# An antibody Fv against a Bacteroidales AraC/XylS-type domain

The binder covers a helix, loop and following helix near the target's C-terminus, along with its tail and part of an earlier helix. The target is an HTH araC/xylS-type domain-containing protein from Bacteroidales, possibly just one domain of it. All structures here are modeled, so read every effect on binding as a prediction, not a measurement.

Target: MSTKQLYRKIKQYLGITPVEFIRQIRLRKAAQLLEQKKFTVSEVMYMVGFSSPGYFSKCFATQFGCTPRSFLERPEC

Starting binder: VH: QVQLEQSGAEVKKPGSSVKVSCKASGPTFDDYWTSWVRQAPGQGLEWMGRIMPSLGALNYAQKFQGRVTFTADKSTATSYMELRSLKSEDTAVYYCARADDYSRRNAMDVWGLGTTVTVSS VL: DIVMTQSPLSLPVIPGEPASISCRSSQSLGSPFFGQSLDWYLQKPGQSPQLLIYLVSNRASGVPDRFSGSGSGTDFTLTISRVEAEDVGVYYCLQLRGYGPGTFGGGTKLEIK

Computed backbone of the complex, before any changes:
């Protein structure tokens, strides 16, 4: 299966690009790490591959309905 | 409790655009969503999307993707919904809504009174 | 998009009797990290909608305890243990799960017989 065929199948099945799919996986991992209450928001951000706090918070809120700091306080966004 | 004041009623021609404002006043919290919901005459509620003004985070309903834009001006506590390429089917009351309390931060427990937009030729 | 199917469309009731409104989602609303984002709204005649229940079962501020929400996965219920005249209006469920768009149910009109 070509890279282009894989891209098309992910978009067709999930309705998102492979980049968006990977980002969603990273953000789910971020939620897992935050839930452990062992790490700061900044530490989790770097652990899951983000380097911009604003972008991380924006993407997290877009996906989960709250910021990483808000999730750390009350996971039921 | 936060209060939401919406801009006045509008009458528009097909093909034009409308921009509805929603100004918040009173006590509030950071990282709130401003949601937009419309209701055509005699019909149910239709979720259009939402914006988090603090971060510019956006969720659009697929039906409106590409035709609606949400913006916010934090300095005036005002959010905006602009709907382009208006059709007669866009005739509706447009509501803004948001949470009043952090524990309900994804819910809509405070609503504006609505802005009637009429699209007619 | 997640489709929300409400039933019944119309619900005539006698004051003092219980009422129950069903909402079914086309996909499970469950999440391993987040609550189920299923809310209930009431729109009384001539008014803006008002929040009744959030996250399946939590009553919003000022909502009487005769209103309760229940359910999980794809099946959710709003129950009014004893209907009063002020409860007339149209009831809507809303799902707002994660990065998917929010979706309202079609509405249930509650009216007095």
């Amino acid at each position: 299966m070509s890279t282009k065929q894989l891209y098309r199948k992910i978009k067709q099945y999930l309705g998102i690009t492979p980049v968006e799919f990977i980002r969603q996986i990273r953000l789910r991992k971020a939620a897992q790490l935050l839930e452990q209450k062992k790490f700061t928001v900044s530490e989790v951000m770097y652990m899951v591959g983000f380097s911009s706090p604003g972008y991380f918070s924006k993407c997290f809120a877009t996906q989960f309905g709250c910021t990483p700091r808000s999730f750390l306080e009350r996971p039921e966004c | 409790q936060v209060q939401l004041e919406q801009s006045g009623a509008e009458v528009k021609k097909p093909g034009s655009s409308v921009k509805v404002s929603c100004k918040a006043s009173g006590p509030t919290f950071d990282d709130y969503w401003t949601s937009w919901v419309r209701q055509a005459p005699g019909q149910g509620l239709e979720w259009m999307g939402r914006i988090m003004p603090s971060l510019g985070a956006l969720n659009y309903a697929q039906k409106f993707q590409g035709r609606v834009t949400f913006t916010a001006d934090k300095s005036t506590a005002t959010s905006y919904m602009e709907l382009r390429s208006l059709k007669s089917e866009d005739t509706a009351v447009y509501y803004c809504a948001r949470a009043d309390d952090y524990s309900r931060r994804n819910a809509m427990d405070v609503w504006g009174l609505g802005t009637t937009v009429t699209v007619s030729s | 998009d997640i489709v929300m199917t409400q039933s019944p469309l119309s619900l005539p009731v006698i004051p003092g009797e219980p009422a129950s409104i069903s909402c079914r989602s086309s996909q499970s609303l469950g999440s391993p990290f987040f609550g189920q984002s299923l809310d209930w709204y009431l729109q009384k005649p001539g008014q803006s909608p008002q929040l009744l229940i959030y996250l399946v079962s939590n009553r919003a501020s000022g909502v009487p305890d005769r209103f309760s929400g229940s359910g999980s996965g794809t099946d959710f219920t709003l129950t009014i243990s004893r209907v009063e005249a002020e409860d007339v209006g149209v009831y809507y469920c809303l799902q707002l799960r994660g990065y998917g768009p929010g979706t309202f149910g079609g509405g249930t009109k509650l009216e007095i017989k």

Binder residues are marked HC (heavy chain) or LC (light chain) and numbered sequentially along each chain; unmarked residues are the target's. Each mutant is made from and compared with the parent sequence, the best design so far.

Initially, HC Trp33, HC Met52 and HC Leu55 lie against Ser57, Lys58, Ala61 and Gly65, while LC Phe34 meets Phe64, Phe71 and Cys77.

## Phenylalanine in place of HC Leu58 and LC Gly98

Q: Does this double mutant hold the target as well as the parent sequence?

A: No, it is predicted to hold less well. Both original residues only graze Thr62, with LC Gly98 also near Gln63, and the mutant has no reliable pose. The rings may crowd the interface, but neither can be blamed separately.

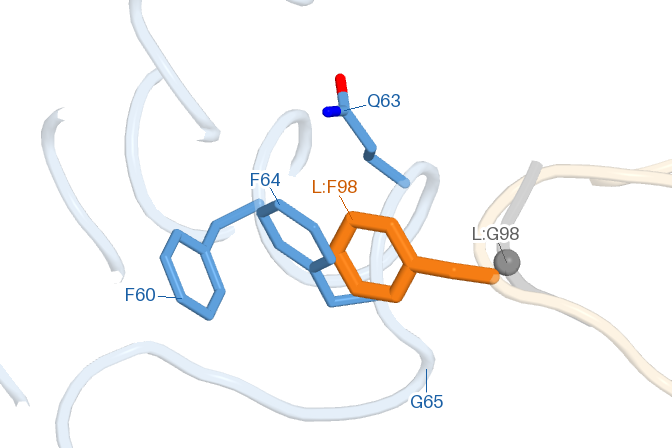
Phenylalanine in place of LC Gly98, overlaid on the parent pose near Phe60, Gln63, Phe64 and Gly65, with the old side chain gray, the new orange and target residues blue. Throughout, dashed lines are the polar contacts of just the one model drawn; the text follows the consensus of the predictions, so the two can differ.

## Lysine in place of LC Gly35

Q: I need a binder at least as good as the parent sequence. Does LC Lys35 clear that bar?

A: No, its predicted binding falls short. Like glycine, lysine only brushes Glu76, despite their opposite charges. The binder shifts, gaining hydrogen bonds from HC Asp31 to Thr67 and Ser70 but losing those from HC Arg105 and HC Asn106 to the target's backbone, apparently a poor trade.

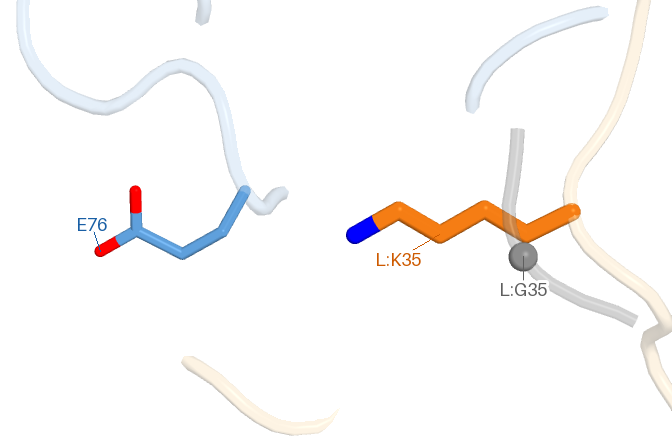
Lysine in place of LC Gly35 near Glu76, with the parent overlaid on the new pose.

## Serine in place of HC Asp31, alanine in place of HC Ser103

Q: Is my colleague right that this mutant binds more poorly than the parent sequence?

A: Yes, the prediction agrees. HC Ser31 gives up aspartate's contact with Thr67, while HC position 103 goes from skimming Arg74 to skimming Glu76. HC Arg105 and HC Asn106 also lose their bonds to the target's backbone. Either mutation could be responsible.

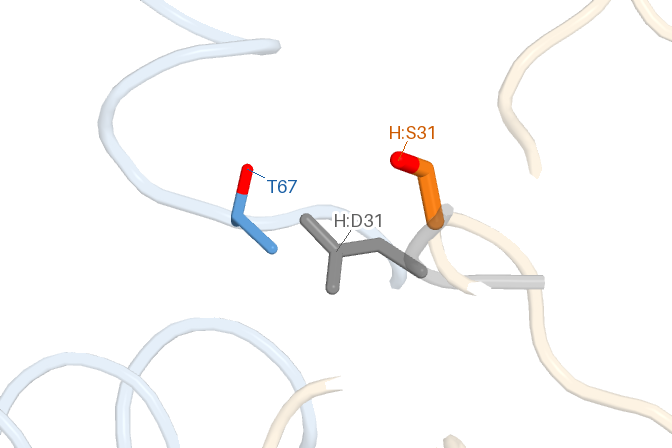
Serine in place of HC Asp31 near Thr67.

## Tyrosine in place of HC Asp31

Q: We are choosing designs to keep. Should HC Tyr31 bind worse than the parent sequence?

A: No, predicted binding is about the same. Tyrosine rests against Thr67 as aspartate does, though HC Tyr102 loses its packing against Ser70. Negative charge seems unnecessary for this contact. The parent sequence stays.

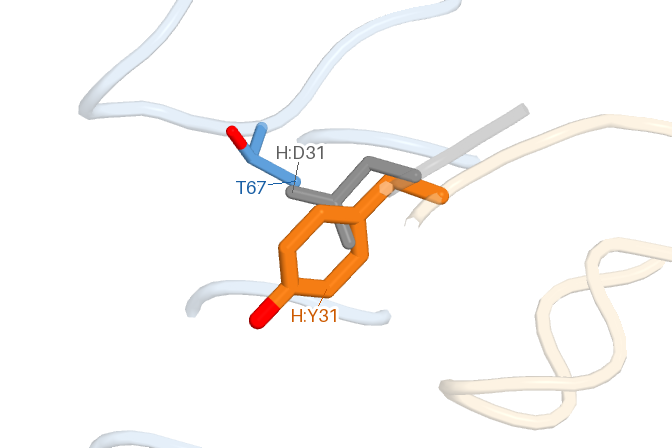
Tyrosine in place of HC Asp31 beside Thr67.

## Tryptophan in place of LC Gly98

Q: Does the LC Trp98 mutant still grip the target as well?

A: No, its modeled grip is weaker. Glycine hardly reaches Thr62 and Gln63, whereas tryptophan presses against Arg28, Gln63 and Phe64. The added contact does not explain the loss; perhaps CDR-L3 needs glycine's small size or flexibility.

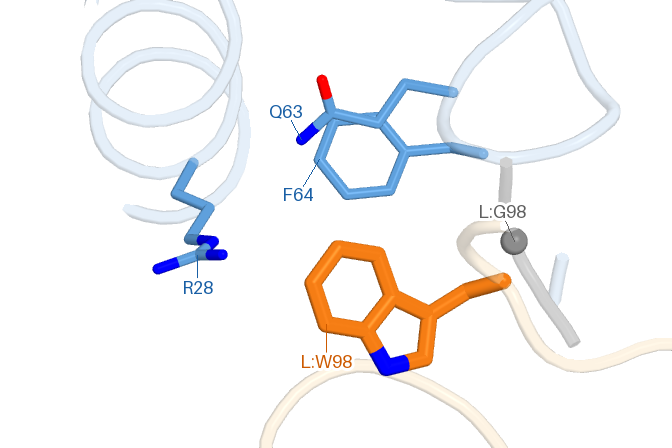
Tryptophan in place of LC Gly98 against Arg28, Gln63 and Phe64.

## Asparagine in place of HC Trp33

Q: Does HC Asn33 meet the standard of the parent sequence?

A: No, it is predicted to fall far short. Tryptophan in CDR-H1 covers Ala61 and Gly65 and hydrogen-bonds to the Gly65 backbone. With asparagine, no dependable pose emerges. These small target residues probably leave a flat patch that a short polar side chain cannot cover.

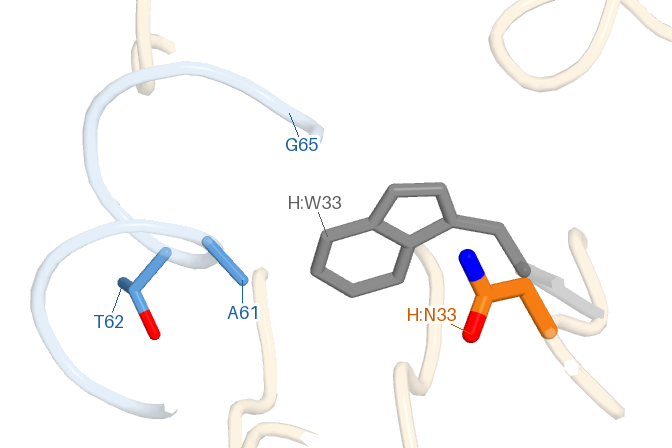
Asparagine in place of HC Trp33, overlaid on the parent pose near Ala61, Thr62 and Gly65.

## Arginine in place of HC Leu55

Q: My colleague suspects HC Arg55 weakens binding. Is that so?

A: Yes, and the predicted loss is large. Leucine in CDR-H2 sits against Ser57 and Lys58, while the mutant cannot be placed with confidence. A long, positive side chain beside Lys58 plausibly replaces snug packing with repulsion.

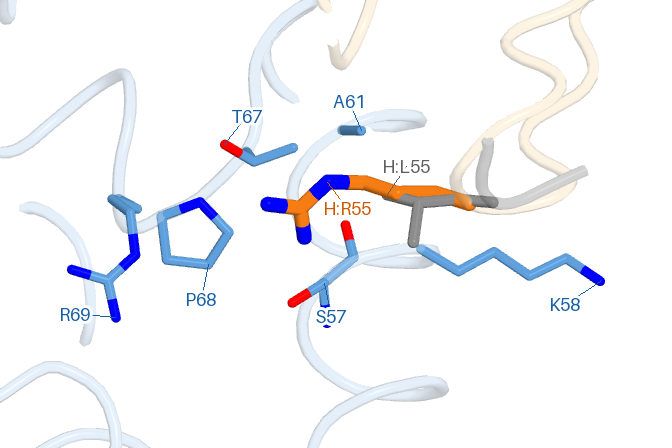
Arginine in place of HC Leu55, overlaid on the parent pose near Ser57, Lys58, Ala61, Thr67 and Arg69.

## Valine in place of HC Leu58

Q: Should we expect HC Val58 to bind worse than the parent sequence?

A: No, it should bind about as well. Both residues merely graze Thr62, so this peripheral position seems to tolerate a smaller hydrophobic group. HC Tyr102 loses its packing against Ser70 at no evident cost. The parent sequence is retained.

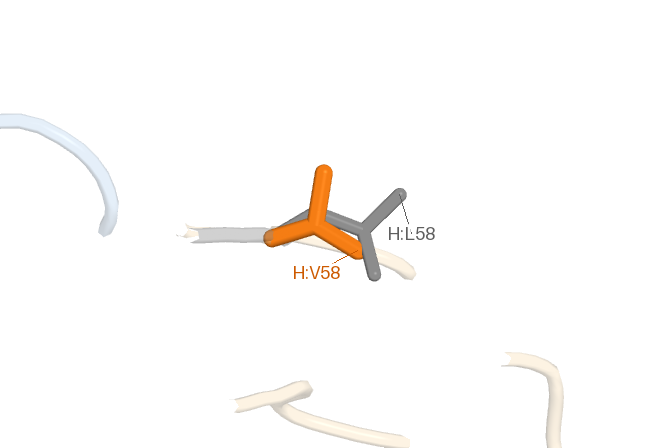
Valine in place of HC Leu58, with no target residue close enough to draw.

## Leucine in place of HC Gly56

Q: Does the HC Leu56 mutant hold on as well as before?

A: No, it is predicted to hold far less well. Glycine scarcely meets Lys58, yet replacing it leaves no trustworthy pose. CDR-H2 may need a backbone turn that glycine allows, or may lack room for leucine.

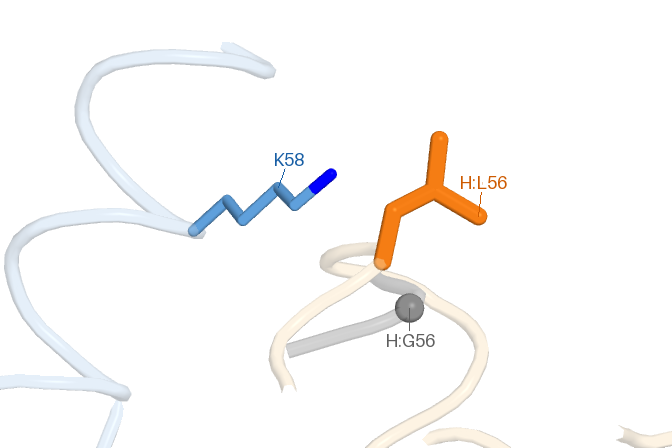
Leucine in place of HC Gly56, overlaid on the parent pose near Lys58.

## Asparagine in place of LC Leu96

Q: Does LC Asn96 at least match the parent sequence?

A: Yes, and it surpasses it in the prediction. Neither residue keeps in touch with the target, so contacts do not explain the gain; an effect on the shape of CDR-L3 is possible. This mutant becomes the parent sequence.

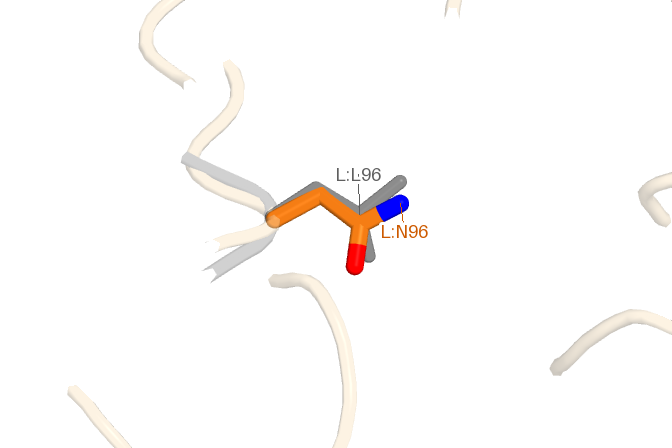
Asparagine in place of LC Leu96, with no target residue close enough to draw.

## Arginine in place of HC Tyr102

Q: Is it true, as my colleague thinks, that HC Arg102 binds more poorly?

A: Yes, modeled binding is weaker. Tyrosine in CDR-H3 hydrogen-bonds to Ser70, whereas arginine finds no lasting partner. HC Arg104 gains contact with Cys77, but this apparently cannot make up for the lost bond. The parent sequence keeps tyrosine.

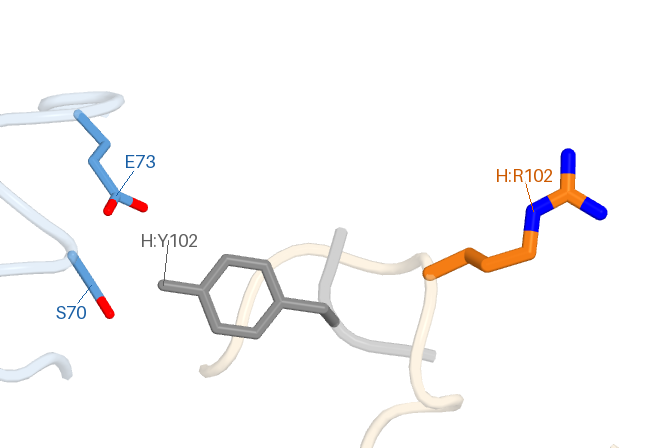
Arginine in place of HC Tyr102 near Ser70 and Glu73.

## Tryptophan in place of HC Tyr102, arginine in place of LC Gly35

Q: As we sort designs, should this mutant bind worse than the parent sequence?

A: Yes, it is expected to bind worse. HC Trp102 trades the Ser70 hydrogen bond for packing against Ser70 and Arg74. LC Arg35 leans on Glu76, which glycine only brushes. Both positions have fared poorly when mutated alone, so either could account for the loss.

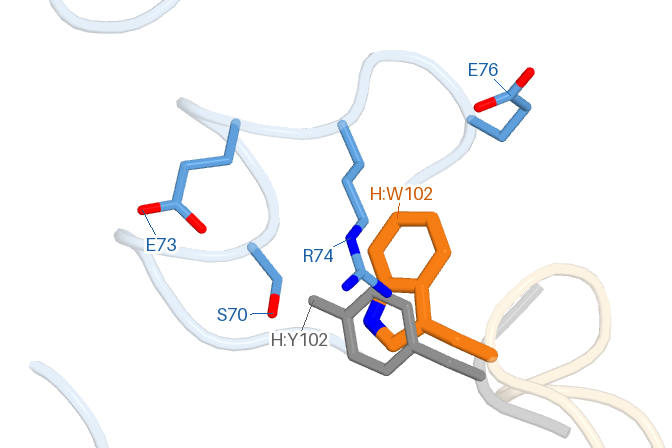
Tryptophan in place of HC Tyr102 near Ser70, Glu73, Arg74 and Glu76.

## Lysine in place of HC Arg50

Q: Does the HC Lys50 mutant keep its hold on the target?

A: No, its predicted hold is much weaker. Arginine makes only glancing contact with Gly65, yet lysine yields no credible pose. Charge is preserved, so arginine's flat guanidinium group may matter, perhaps by bracing nearby binder residues.

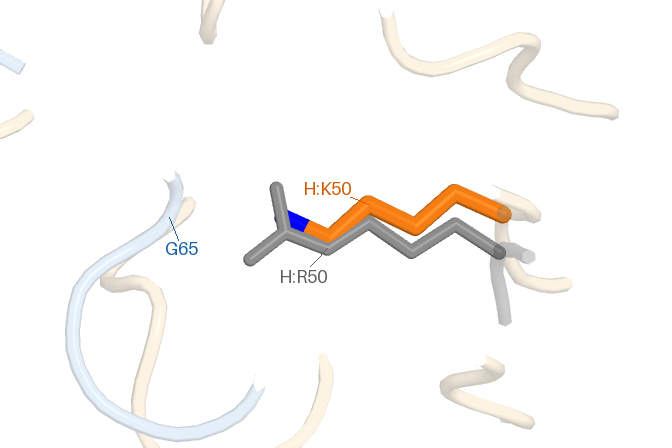
Lysine in place of HC Arg50 near Gly65.

## Glutamate in place of HC Asp31, serine in place of HC Tyr102

Q: I need to match the parent sequence. Does this mutant clear the bar?

A: Yes, it is predicted to exceed it. HC Glu31 keeps the packing against Thr67 and adds hydrogen bonds to Thr67 and Ser70. HC Ser102 loses tyrosine's bond to Ser70, and HC Arg105 releases the Arg74 backbone. The longer glutamate seems to take over at Ser70, though neither mutation is tested alone. Both enter the parent sequence.

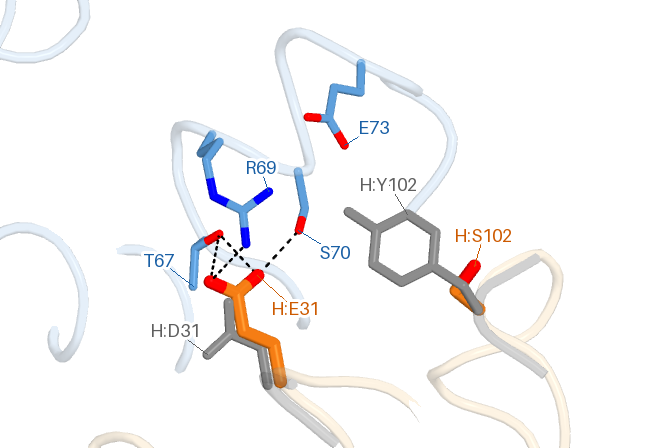
Glutamate in place of HC Asp31 and serine in place of HC Tyr102, near Thr67, Arg69, Ser70 and Glu73.

## Proline in place of LC Gly100

Q: My colleague believes LC Pro100 binds more poorly. What is your opinion?

A: No, it is predicted to bind more strongly. Neither residue steadily touches the target, but LC Arg97 now lies against Phe64 and forms a backbone-to-backbone hydrogen bond with Gly65. Proline may stiffen CDR-L3 in a suitable shape. It joins the parent sequence.

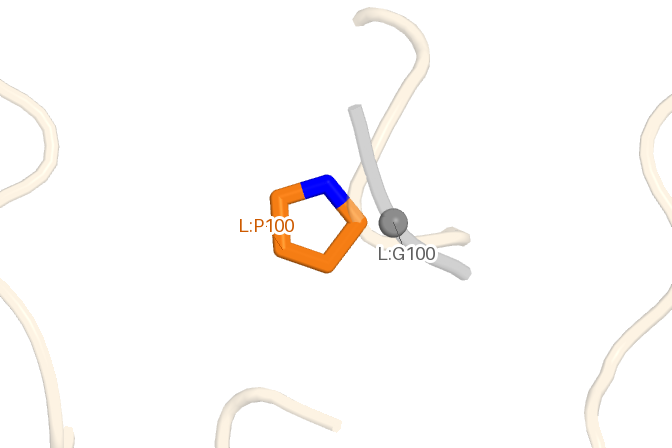
Proline in place of LC Gly100, with no target residue close enough to draw.

## Phenylalanine in place of HC Trp33, glutamate in place of LC Gln36

Q: Before deciding whether to keep it, should this mutant bind worse than the parent sequence?

A: Yes, worse according to the prediction. HC Phe33 still covers Gly65 but loses Ala61 and, lacking tryptophan's ring NH, the Gly65 hydrogen bond. HC Asn106 picks up a bond to that backbone. LC position 36 has no stable target contact either way. The smaller ring is the likelier cause, though it is not isolated.

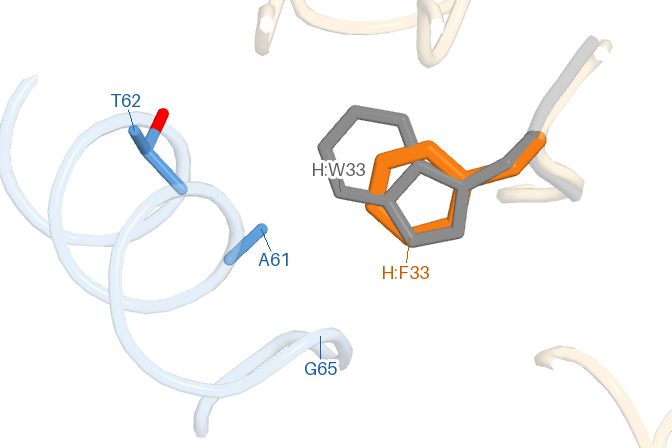
Phenylalanine in place of HC Trp33 near Ala61, Thr62 and Gly65.

## What this target wants from a binder

The best design carries HC Glu31, HC Ser102, LC Asn96 and LC Pro100. It is predicted to bind far better than the starting binder, with a confidently modeled interface.

Final binder: VH: QVQLEQSGAEVKKPGSSVKVSCKASGPTFDEYWTSWVRQAPGQGLEWMGRIMPSLGALNYAQKFQGRVTFTADKSTATSYMELRSLKSEDTAVYYCARADDSSRRNAMDVWGLGTTVTVSS VL: DIVMTQSPLSLPVIPGEPASISCRSSQSLGSPFFGQSLDWYLQKPGQSPQLLIYLVSNRASGVPDRFSGSGSGTDFTLTISRVEAEDVGVYYCLQNRGYPPGTFGGGTKLEIK

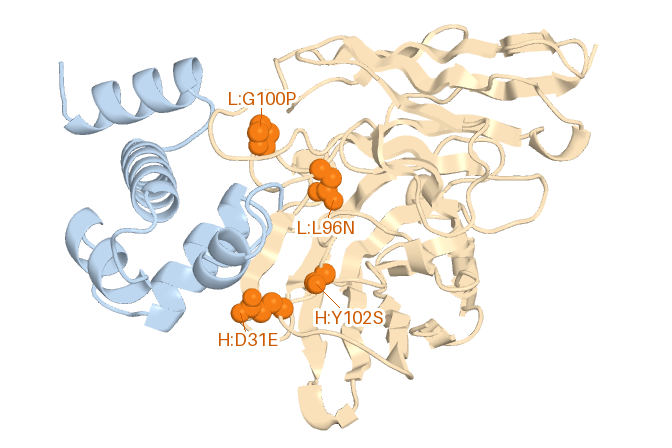
The final complex, with the target pale blue, the binder pale orange and side chains that differ from the start as orange spheres.

The predictions favor tryptophan at HC position 33, covering Ala61 and Gly65 and bonding to the backbone, flanked by hydrophobic HC Met52 and HC Leu55. They favor HC Glu31, paired with HC Ser102, reaching Thr67 and Ser70; in the final model it also forms a salt bridge with Arg69.

Other contacts persist without being tested by mutation. Aromatic LC Phe33 and LC Phe34 together cover the patch around Ala31, Phe64 and Phe71. HC Asn59 bonds to the Thr62 backbone and LC Tyr99 to that of Gln63, while HC Arg105 rests against Cys66.

Residues with little target contact matter too: the predictions favor LC Asn96 and LC Pro100, and keeping HC Arg50, HC Gly56, LC Gly35 and LC Gly98. They argue against arginine beside Lys58, positive side chains at LC position 35, bulky rings at LC position 98, and giving up the Ser70 hydrogen bond without a replacement.